# Tuning an antibody Fv against a WXG100 protein

The target was a protein from Actinoalloteichus known as a WXG100 family type VII secretion target.

Target sequence: MSDNINYVYPKIAEGINIMRNSARGIQASVDGLRSDTQRQLASFDGEAANAYGSKSSLVTQAFASANNTLNNAATAIESAADNLQRQDRASAGGF

Starting Fv, heavy chain (HC) and light chain (LC), each numbered sequentially: VH: EVKLVESEGGLVQPGSSMKFSCTASGFIFMVRDMAWVRQVPGKGLEWVANIYNDGSSTDYLDSLKSRFIISRDNAKNILYLQMSSLKSEDTATYYCARTIWKNTMGYWGQGTTLTVSS VL: DIVMTQSQKFMSTSVGDRVSVTCKASQNIDDNLAWYQQKPGQSPKALIYSASSRLSGVPDRFTGSGSGTDFTLTINNVQSEDLAYFCQQSNLFGATFGGGTKLEIK

Here is the predicted structure of the unmutated complex.
């Protein structure tokens, strides 16, 4: 408990970074697909453009949902670290 | 409670360098991403830079990337902003901020004012 | 770059009113949007993240809504102080702020 700074919190920070890096990568892919879709739609007319845009939108929405899940998990772990620190200080002061 | 305290600001001449520090307390600093945001008089808020909890990744406003360096010392719970080749348009109040989710600035310091004037 | 536009720089209102502050992104940012309040002479205070999620301690009279490019901060029961409200896109390619909307209480 009193050793949390030395080994628990660095491992928590590493886990958070893995999730943030994954979310960053997903967001870059979403933005790239949206940009590519805009370029393709400028080349098409009518029903083909609508179908392509609809499929692209479904894919980007799925990625955005996954990205939010990762960021929510990272946020939850950050909050758990704060709670652990609070409990650790309470235990240290509980003489 | 979360507390972020920026170092004292100042008046400097164009071309000068300056380094701000921000001392953090009330939370586990080494698990939190951090950022600098500035407020230019008459223009509003402008993101400057952010840094991952371990310092492994940094991002900057494109126009500042060549002159500003964000860094952190997790042993001392200090965030830094090194500013070089300062220009009059860098005149602003600079805020240390803790991000909470995808660069949302959840907690802010009191701010420190940099004035760049000949 | 993602441009955030708050088309109304000033809004007149009265204490107790319901007001909607709008923000438009130049491209789809999903729900990656935050709202901030700033009182004169103070640091900004985050109200909403992820378009609709309130930070701890923020009263429920503040409600965020929208996704994609069009976002709204709804303020119920407006209080008596002049306050500024800023939106911010929180996409991973950097953070940009709207120009702000100031409430003028009559």
């Amino acid at each position: 408990m009193s050793d949390n700074i030395n080994y628990v919190y660095p491992k928590i920070a590493e886990g958070i970074n893995i999730m943030r890096n994954s979310a960053r990568g997903i967001q870059a892919s979403v933005d790239g697909l949206r940009s590519d879709t805009q370029r393709q739609l400028a080349s098409f007319d009518g029903e083909a453009a609508n179908a392509y845009g609809s499929k692209s939108s479904l894919v980007t929405q799925a990625f955005a949902s996954a990205n939010n899940t990762l960021n929510n998990a990272a946020t939850a772990i950050e909050s758990a670290a704060d709670n652990l620190q609070r409990q650790d200080r309470a235990s240290a002061g509980g003489f | 409670e979360v507390k972020l305290v920026e170092s004292e600001g100042g008046l400097v001449q164009p071309g000068s360098s300056m380094k701000f520090s921000c001392t953090a307390s009330g939370f586990i600093f080494m698990v939190r991403d951090m950022a600098w945001v500035r407020q230019v008089p008459g223009k509003g808020l402008e993101w400057v830079a952010n840094i991952y909890n371990d310092g492994s990744s940094t991002d900057y406003l494109d126009s500042l990337k060549s002159r500003f360096i964000i860094s952190r010392d997790n042993a001392k719970n200090i965030l830094y902003l090194q500013m070089s080749s300062l220009k009059s348009e860098d005149t602003a109040t600079y805020y240390c901020a803790r991000t909470i989710w995808k660069n949302t600035m959840g907690y802010w310091g009191q701010g420190t004012t940099l004035t760049v004037s000949s | 770059d993602i441009v955030m536009t708050q088309s109304q720089k000033f809004m007149s209102t009265s204490v107790g009113d319901r007001v909607s502050v709008t923000c438009k992104a130049s491209q789809n940012i999903d729900d990656n949007l935050a709202w901030y309040q700033q009182k004169p002479g103070q640091s900004p205070k985050a109200l909403i993240y992820s378009a609709s999620s309130r930070l701890s301690g923020v009263p429920d009279r503040f409600t965020g809504s929208g996704s994609g490019t069009d976002f709204t901060l709804t303020i119920n029961n407006v209080q008596s102080e002049d306050l500024a409200y800023f939106c911010q896109q929180s996409n991973l390619f950097g953070a940009t702020f709207g120009g702000g909307t100031k409430l003028e209480i009559k």

All structures and effects on binding described here were computed, not measured.

## The heavy-chain loops and the light-chain edge

Round 1 tried HC Val31Lys + LC Asn91Thr. The valine rested against target Tyr9, Ile12 and Ala13, and the asparagine against target Gln27. Predicted affinity fell sharply, so the starting design remained the parent sequence. The variant could not be placed reliably on the target. A charged lysine probably suited that hydrophobic patch poorly, though the LC mutation may have contributed.

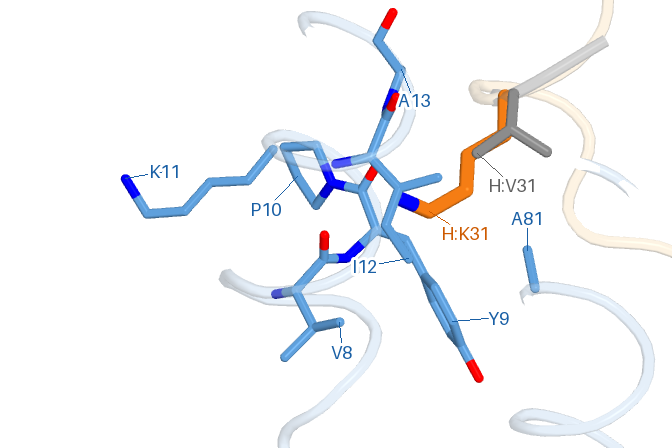
HC Val31Lys overlaid on the earlier pose near target Tyr9, Ile12 and Ala13, with the old side chain gray, the new one orange and target residues blue. Each close-up shows one of several predicted models, with close polar atoms joined by dashes; the discussion ignores those that don't recur across predictions.

Round 2 made HC Tyr52Ser + HC Asp54Arg. The tyrosine lay against target Arg20 and Asn21, hydrogen bonding to the latter, while the aspartate bonded to target Asn17. Predicted affinity held about level, and the pair was not kept. Ser52 only grazed target Asn17, while Arg54 leaned on target Glu14 and Asn17. Either the original contacts were dispensable or the new ones made up for them.

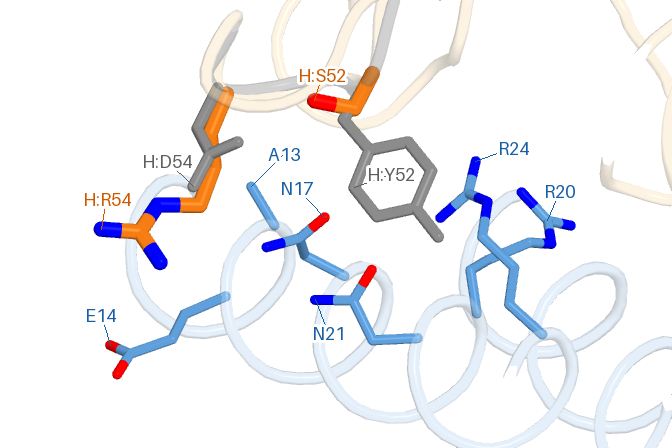
HC Tyr52Ser + HC Asp54Arg beside target Glu14, Asn17, Arg20 and Asn21.

In round 3, LC Asn28Gln + LC Asp30Tyr changed two neighbors of target Arg34: the asparagine touched it, and the aspartate formed a salt bridge with it. The calculation showed no real preference, and the parent sequence stayed. Gln28 still met the arginine, while Tyr30 settled against target Val30 and Ala64. New nonpolar contact may have offset the lost charge pair.

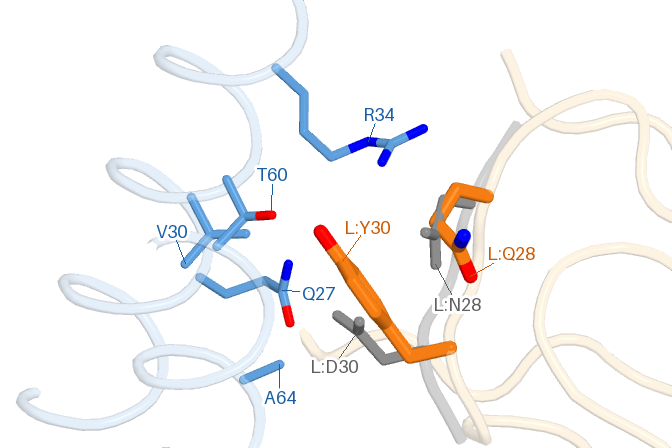
LC Asn28Gln + LC Asp30Tyr with target Val30, Arg34 and Ala64.

## CDR-H1, CDR-L3 and the loops between

Round 4 introduced HC Ile28Trp + LC Leu92Tyr. The isoleucine sat against target Tyr9 and Gln85, the leucine against target Arg24 and Gln27. The variant underperformed in silico and was dropped. It gave no trustworthy structure from which to read contacts, but one or both aromatic rings may have been too bulky.

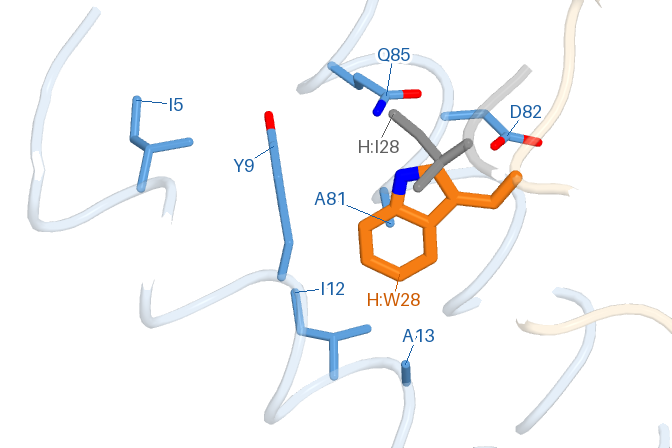
HC Ile28Trp among target Tyr9, Ala81, Asp82 and Gln85.

Round 5 combined HC Asp59Gly + LC Leu92Val. Both original residues met target Arg24, the aspartate through a salt bridge, and the leucine also touched target Gln27. The calculation strongly disfavored the pair, which was discarded. No binding mode emerged with any certainty. Glycine cannot make that salt bridge and valine has less reach than leucine, so the arginine plausibly lost support from both chains.

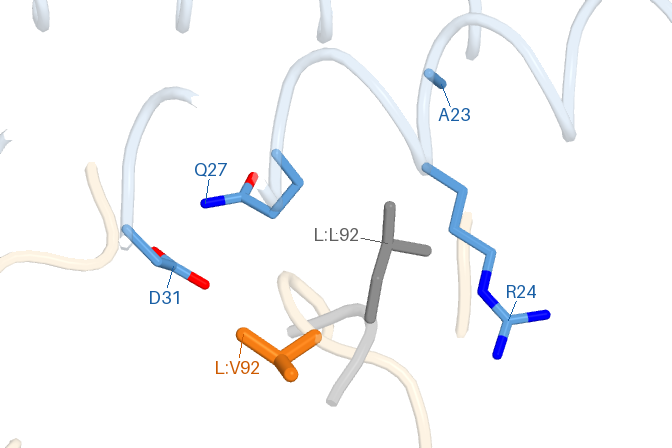
LC Leu92Val superimposed on the earlier pose, near target Arg24 and Gln27.

Round 6 brought HC Ile28Pro + HC Trp101Asn, replacing the isoleucine beside target Tyr9 and Gln85 and a tryptophan lying on target Asn71. Predicted affinity rose, and this variant became the parent sequence.

Pro28 kept the isoleucine's partners and added target Ala81 and Asp82. Nearby, the HC Phe27 backbone gained a hydrogen bond to target Gln85, and HC Arg98 a salt bridge to target Asp82. Asn101 still touched target Asn71, and hydrogen bonded to its backbone and to target Asn72 and Thr75. Proline restricts the backbone and may have helped seat CDR-H1, while a small amide probably suited the polar patch facing CDR-H3. The two contributions could not be separated.

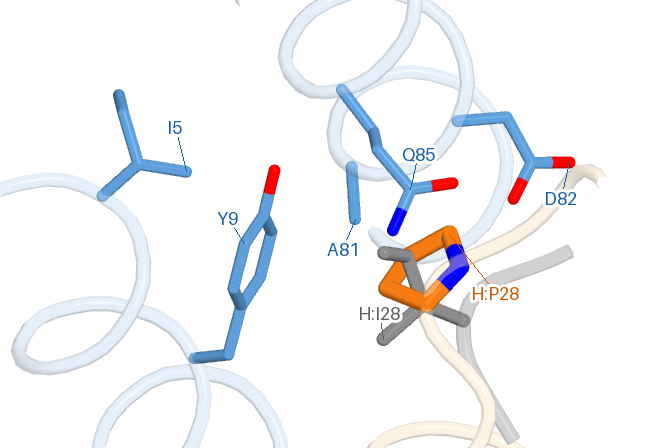
HC Ile28Pro with target Tyr9, Ala81, Asp82 and Gln85.

Round 7 tested HC Ser57Thr + LC Leu92Asp. The serine had no consistent partner, while the leucine now lay along target Arg24, Gln27 and Ala28. The pair was favored by the calculation and joined the parent sequence.

Thr57 reached target Arg24. Asp92 fitted against target Ala23, Arg24 and Gln27, bonded through its backbone to Arg24, and made hydrogen bonds to target Asn67 and Asn71. Some contacts elsewhere lapsed, including the bond from HC Tyr52 to target Asn21. A carboxylate can accept hydrogen bonds from asparagine amides, as leucine cannot, so it may have helped by linking two helical stretches of the target. The threonine could share the credit.

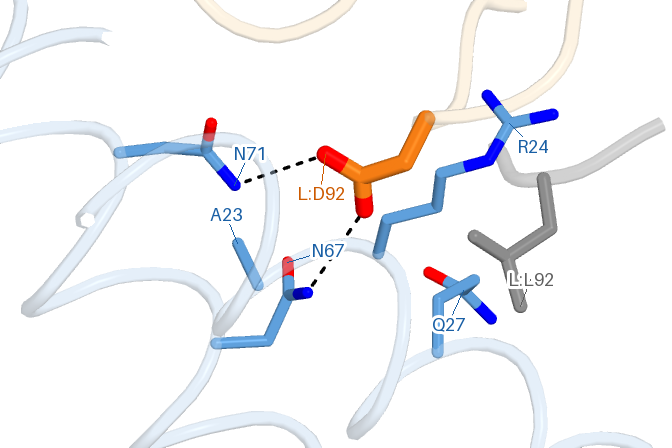
LC Leu92Asp near target Arg24, Gln27, Asn67 and Asn71, with the old binder overlaid on the new pose.

## The hydrophobic patch and its acidic neighbors

Round 8 made HC Val31Ile + HC Arg32Tyr. The valine nestled among target Tyr9, Ile12 and Ala81, and the arginine formed salt bridges with target Glu78 and Asp82. Predicted affinity fell, and neither mutation was kept. Ile31 shifted to target Ile12, Ala13, Ile16 and Glu78. Tyr32 touched both acids and hydrogen bonded to Asp82, but a neutral ring was probably a poor substitute for a positive charge. HC Asp33 also switched its salt bridge from target Arg20 to Arg24, and HC Asp59 lost its own.

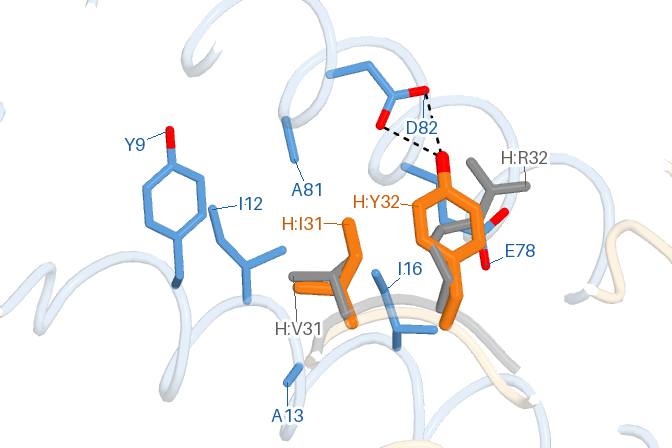
HC Val31Ile + HC Arg32Tyr facing target Ile12, Ile16, Glu78 and Asp82.

Round 9 paired HC Val31Ile + LC Asp31Asn, changing the same valine and an aspartate that hydrogen bonded to target Asn68. This variant underperformed the parent sequence in silico. The isoleucine again left target Tyr9 and Ala81, and the new asparagine only brushed target Asn68. LC Asp92 also lost hold of target Arg24. The extra methyl group may have nudged the binder out of position, or the neutral amide may have been a weaker hydrogen bond acceptor.

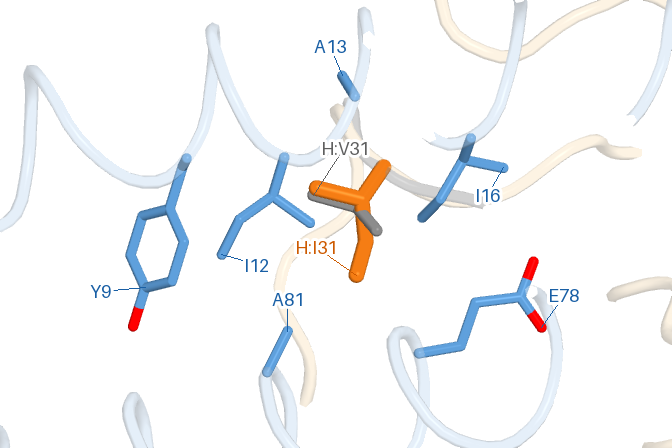
HC Val31Ile surrounded by target Tyr9, Ile12, Ala13 and Ile16.

Round 10 tried HC Phe27His + HC Ile100Thr. The phenylalanine's backbone bonded to target Gln85, and the isoleucine rested on target Thr75. The calculation disfavored the change, leaving the parent sequence in place. His27 made only glancing contact with target Asp82 and Gln85, as did Thr100 with target Thr75 and Glu78, and the HC Arg98 salt bridge disappeared. The larger hydrophobic residues may have helped hold their loops in shape.

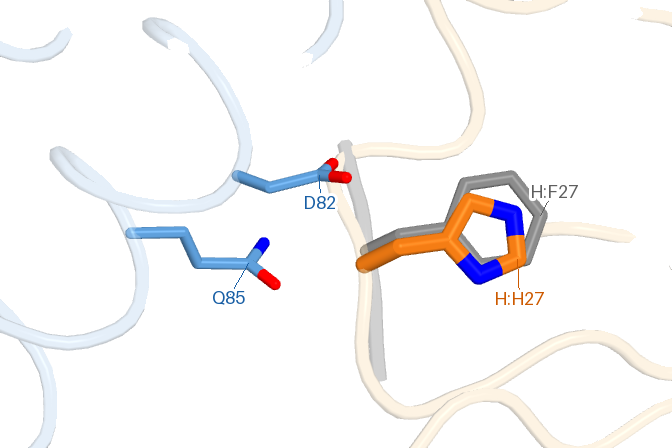
HC Phe27His next to target Asp82 and Gln85.

In round 11, HC Met30Ile + HC Val31Ile replaced the methionine covering target Tyr9 and Pro10, along with the valine beside it in the hydrophobic patch. Predicted affinity dropped, and the pair was set aside. Ile30 retained only target Tyr9, while Ile31 shifted as before. Every variant carrying HC Val31Ile had now lost ground, which suggested a site sized for valine, although that mutation was never tested alone.

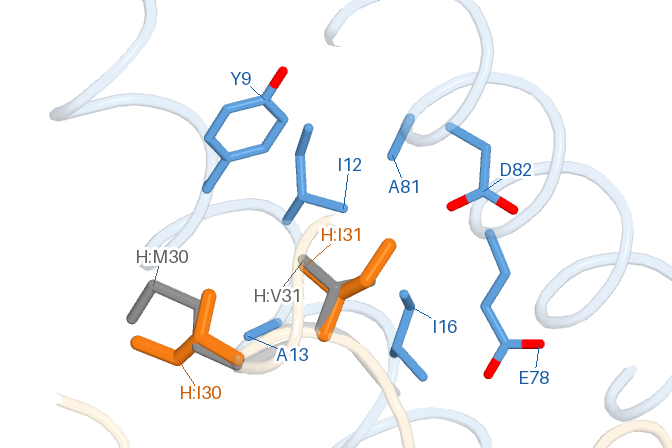
HC Met30Ile + HC Val31Ile near target Tyr9, Ile12, Ala13 and Ile16.

Round 12 combined HC Arg32Tyr + LC Asp31Asn, replacing the arginine paired with target Glu78 and Asp82 and the aspartate bonded to target Asn68. It was disfavored by the calculation and not carried forward. Tyr32 hydrogen bonded to target Asp82 and the Glu78 backbone, while the asparagine scarcely reached target Asn68. The added bonds apparently did not repay the lost charges. With HC Val31 intact here, no single mutation could explain rounds 8, 9 and 12 together.

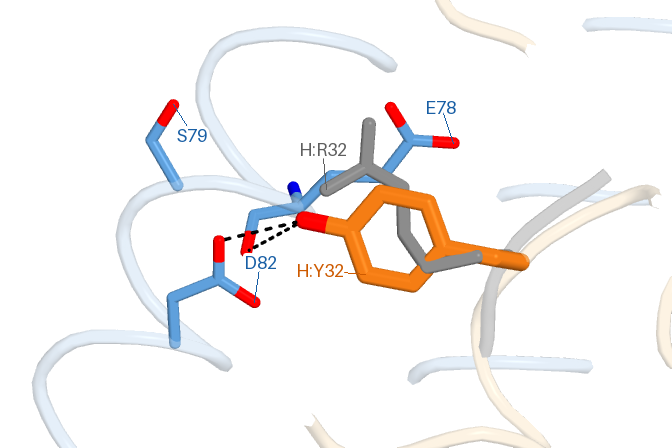
HC Arg32Tyr alongside target Glu78, Ser79 and Asp82.

## The target's asparagines and the surface around Arg24

Round 13 introduced HC Asn53Phe + LC Asp92Gly. The asparagine hydrogen bonded to target Asn17 and the Ala13 backbone, while the aspartate linked target Arg24 with Asn67 and Asn71. Predicted affinity fell steeply, and the parent sequence stood. No dependable complex was obtained. Neither new side chain can form hydrogen bonds, so the pair probably removed polar anchors from both chains.

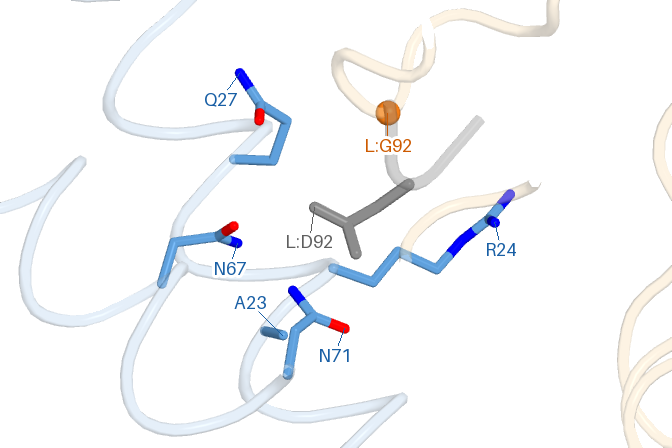
LC Asp92Gly placed on the earlier pose, with target Arg24, Gln27, Asn67 and Asn71.

Round 14 tested HC Asn101Gln + LC Asp92Phe, changing the same aspartate and an asparagine that by then bonded only to target Asn72. The variant underperformed in silico and was not adopted. Gln101 touched target Asn71 and bonded to target Thr75. Phe92 preserved the packing and the backbone bond to target Arg24, but lacked the hydrogen bonds to target Asn67 and Asn71. Filling that space seemed insufficient without the polar links, though the longer glutamine may also have cost something.

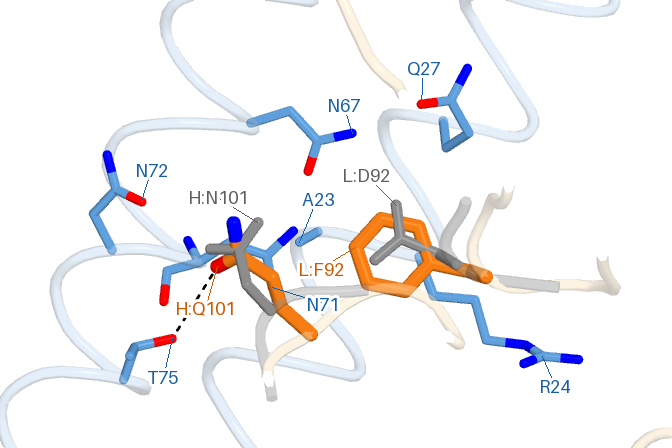
HC Asn101Gln + LC Asp92Phe with target Arg24, Asn67, Asn71, Asn72 and Thr75.

Round 15 made HC Arg98Lys + LC Phe93Trp. The arginine formed a salt bridge with target Asp82, and the phenylalanine lay across target Arg24, Gln27 and Ala28. The calculation heavily disfavored the pair, and it was dropped. Lys98 kept the salt bridge, but Trp93 found no lasting contact, and LC Asp31 lost its bond to target Asn68. That made the tryptophan the likelier cause, perhaps because its larger ring did not fit.

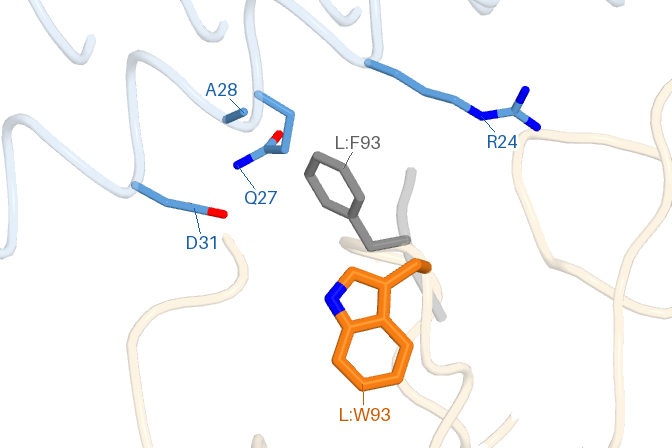
LC Phe93Trp near target Arg24, Gln27, Ala28 and Asp31.

Round 16 brought HC Phe27Asp + HC Asn53Trp. The phenylalanine's backbone bonded to target Gln85, and the asparagine bonded to target Ala13 and Asn17. Predicted affinity fell far below that of the parent sequence, and the variant's placement was too uncertain to interpret. As in round 13, an aromatic ring at HC 53 may have crowded the helix. A new charge at HC 27 could also have unsettled CDR-H1.

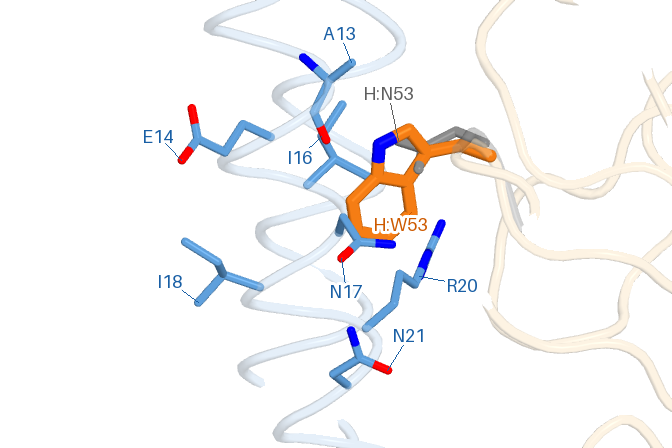
HC Asn53Trp overlaid on the earlier pose beside target Ala13, Asn17 and Arg20.

In round 17, LC Tyr49Arg + LC Phe93Met changed a framework tyrosine that skimmed target Thr75 and the phenylalanine on target Arg24, Gln27 and Ala28. The variant underperformed by a wide margin in silico and was discarded. Arg49 hardly reached target Asn72, and Met93 had no stable partner. HC Asn101 and HC Lys102 also lost their hydrogen bonds to the target. Together with round 15, this suggested that phenylalanine's shape mattered, although the new arginine may have disturbed CDR-H3.

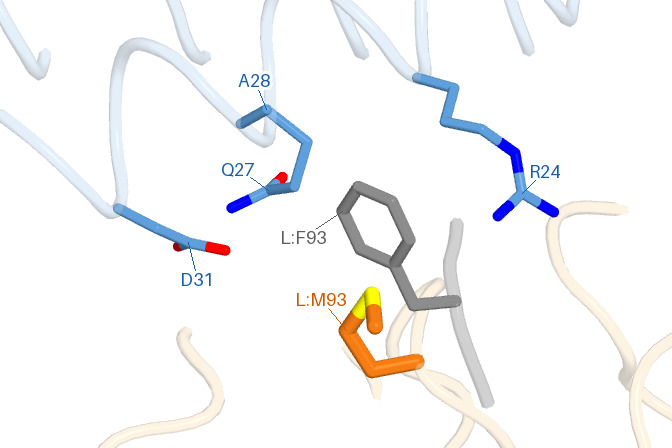
LC Phe93Met with target Arg24, Gln27, Ala28 and Asp31.

Round 18 tried HC Asp59Tyr + HC Lys102Leu. The aspartate paired with target Arg24, while the lysine lay on target Asn71 and hydrogen bonded to target Asn67 and Asn68. The pair was strongly disfavored by the calculation and not kept. No credible bound arrangement emerged. Losing both the salt bridge and the lysine's hydrogen bonds was a likely reason, with the share of each unknown.

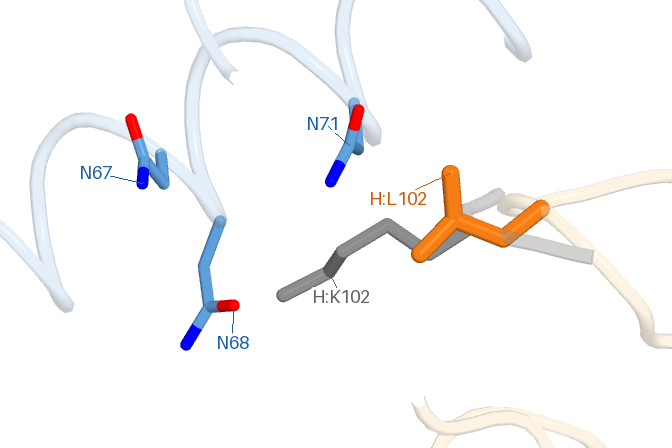
HC Lys102Leu near target Asn67, Asn68 and Asn71.

## The whole interface

The best design was the parent sequence established in round 7, carrying HC Ile28Pro + HC Ser57Thr + HC Trp101Asn + LC Leu92Asp. It far outperformed the starting design in silico, and its interface was predicted with moderate confidence.

Final sequence: VH: EVKLVESEGGLVQPGSSMKFSCTASGFPFMVRDMAWVRQVPGKGLEWVANIYNDGSTTDYLDSLKSRFIISRDNAKNILYLQMSSLKSEDTATYYCARTINKNTMGYWGQGTTLTVSS VL: DIVMTQSQKFMSTSVGDRVSVTCKASQNIDDNLAWYQQKPGQSPKALIYSASSRLSGVPDRFTGSGSGTDFTLTINNVQSEDLAYFCQQSNDFGATFGGGTKLEIK

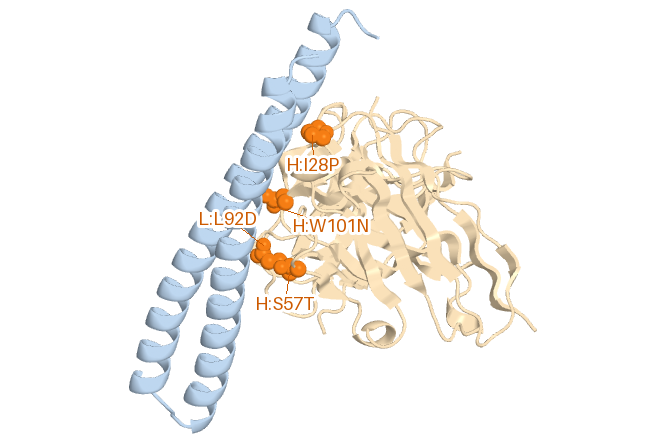
The whole final complex, with the target pale blue, the binder pale orange and the side chains that differ from the start as orange spheres.

Because mutations always came in pairs, the preferences at single positions remained inferences. Around target Tyr9, Ile12 and Ala81, the predictions favored compact nonpolar residues, proline at HC 28 and valine at HC 31, with HC Phe27 and Met30 retained beside them. They also favored complementary charges: HC Arg32 and Arg98 by the acidic patch of target Glu78 and Asp82, and HC Asp33 and Asp59 facing target Arg20 and Arg24.

At the target's asparagines, the predictions favored hydrogen-bonding side chains, namely HC Asn53, Asn101 and Lys102, and LC Asp31 and Asp92. Packing came from LC Phe93 and HC Thr57 at target Arg24, and from HC Ile100 at target Thr75. HC 52 and 54 and LC 28 and 30 appeared more tolerant, at least of the pairs tried.

The predictions argued against charge or extra bulk at HC 31, large rings at HC 28, HC 53 or LC 92, replacing LC Phe93, and trading the salt bridges of HC Arg32 or Asp59 for neutral side chains.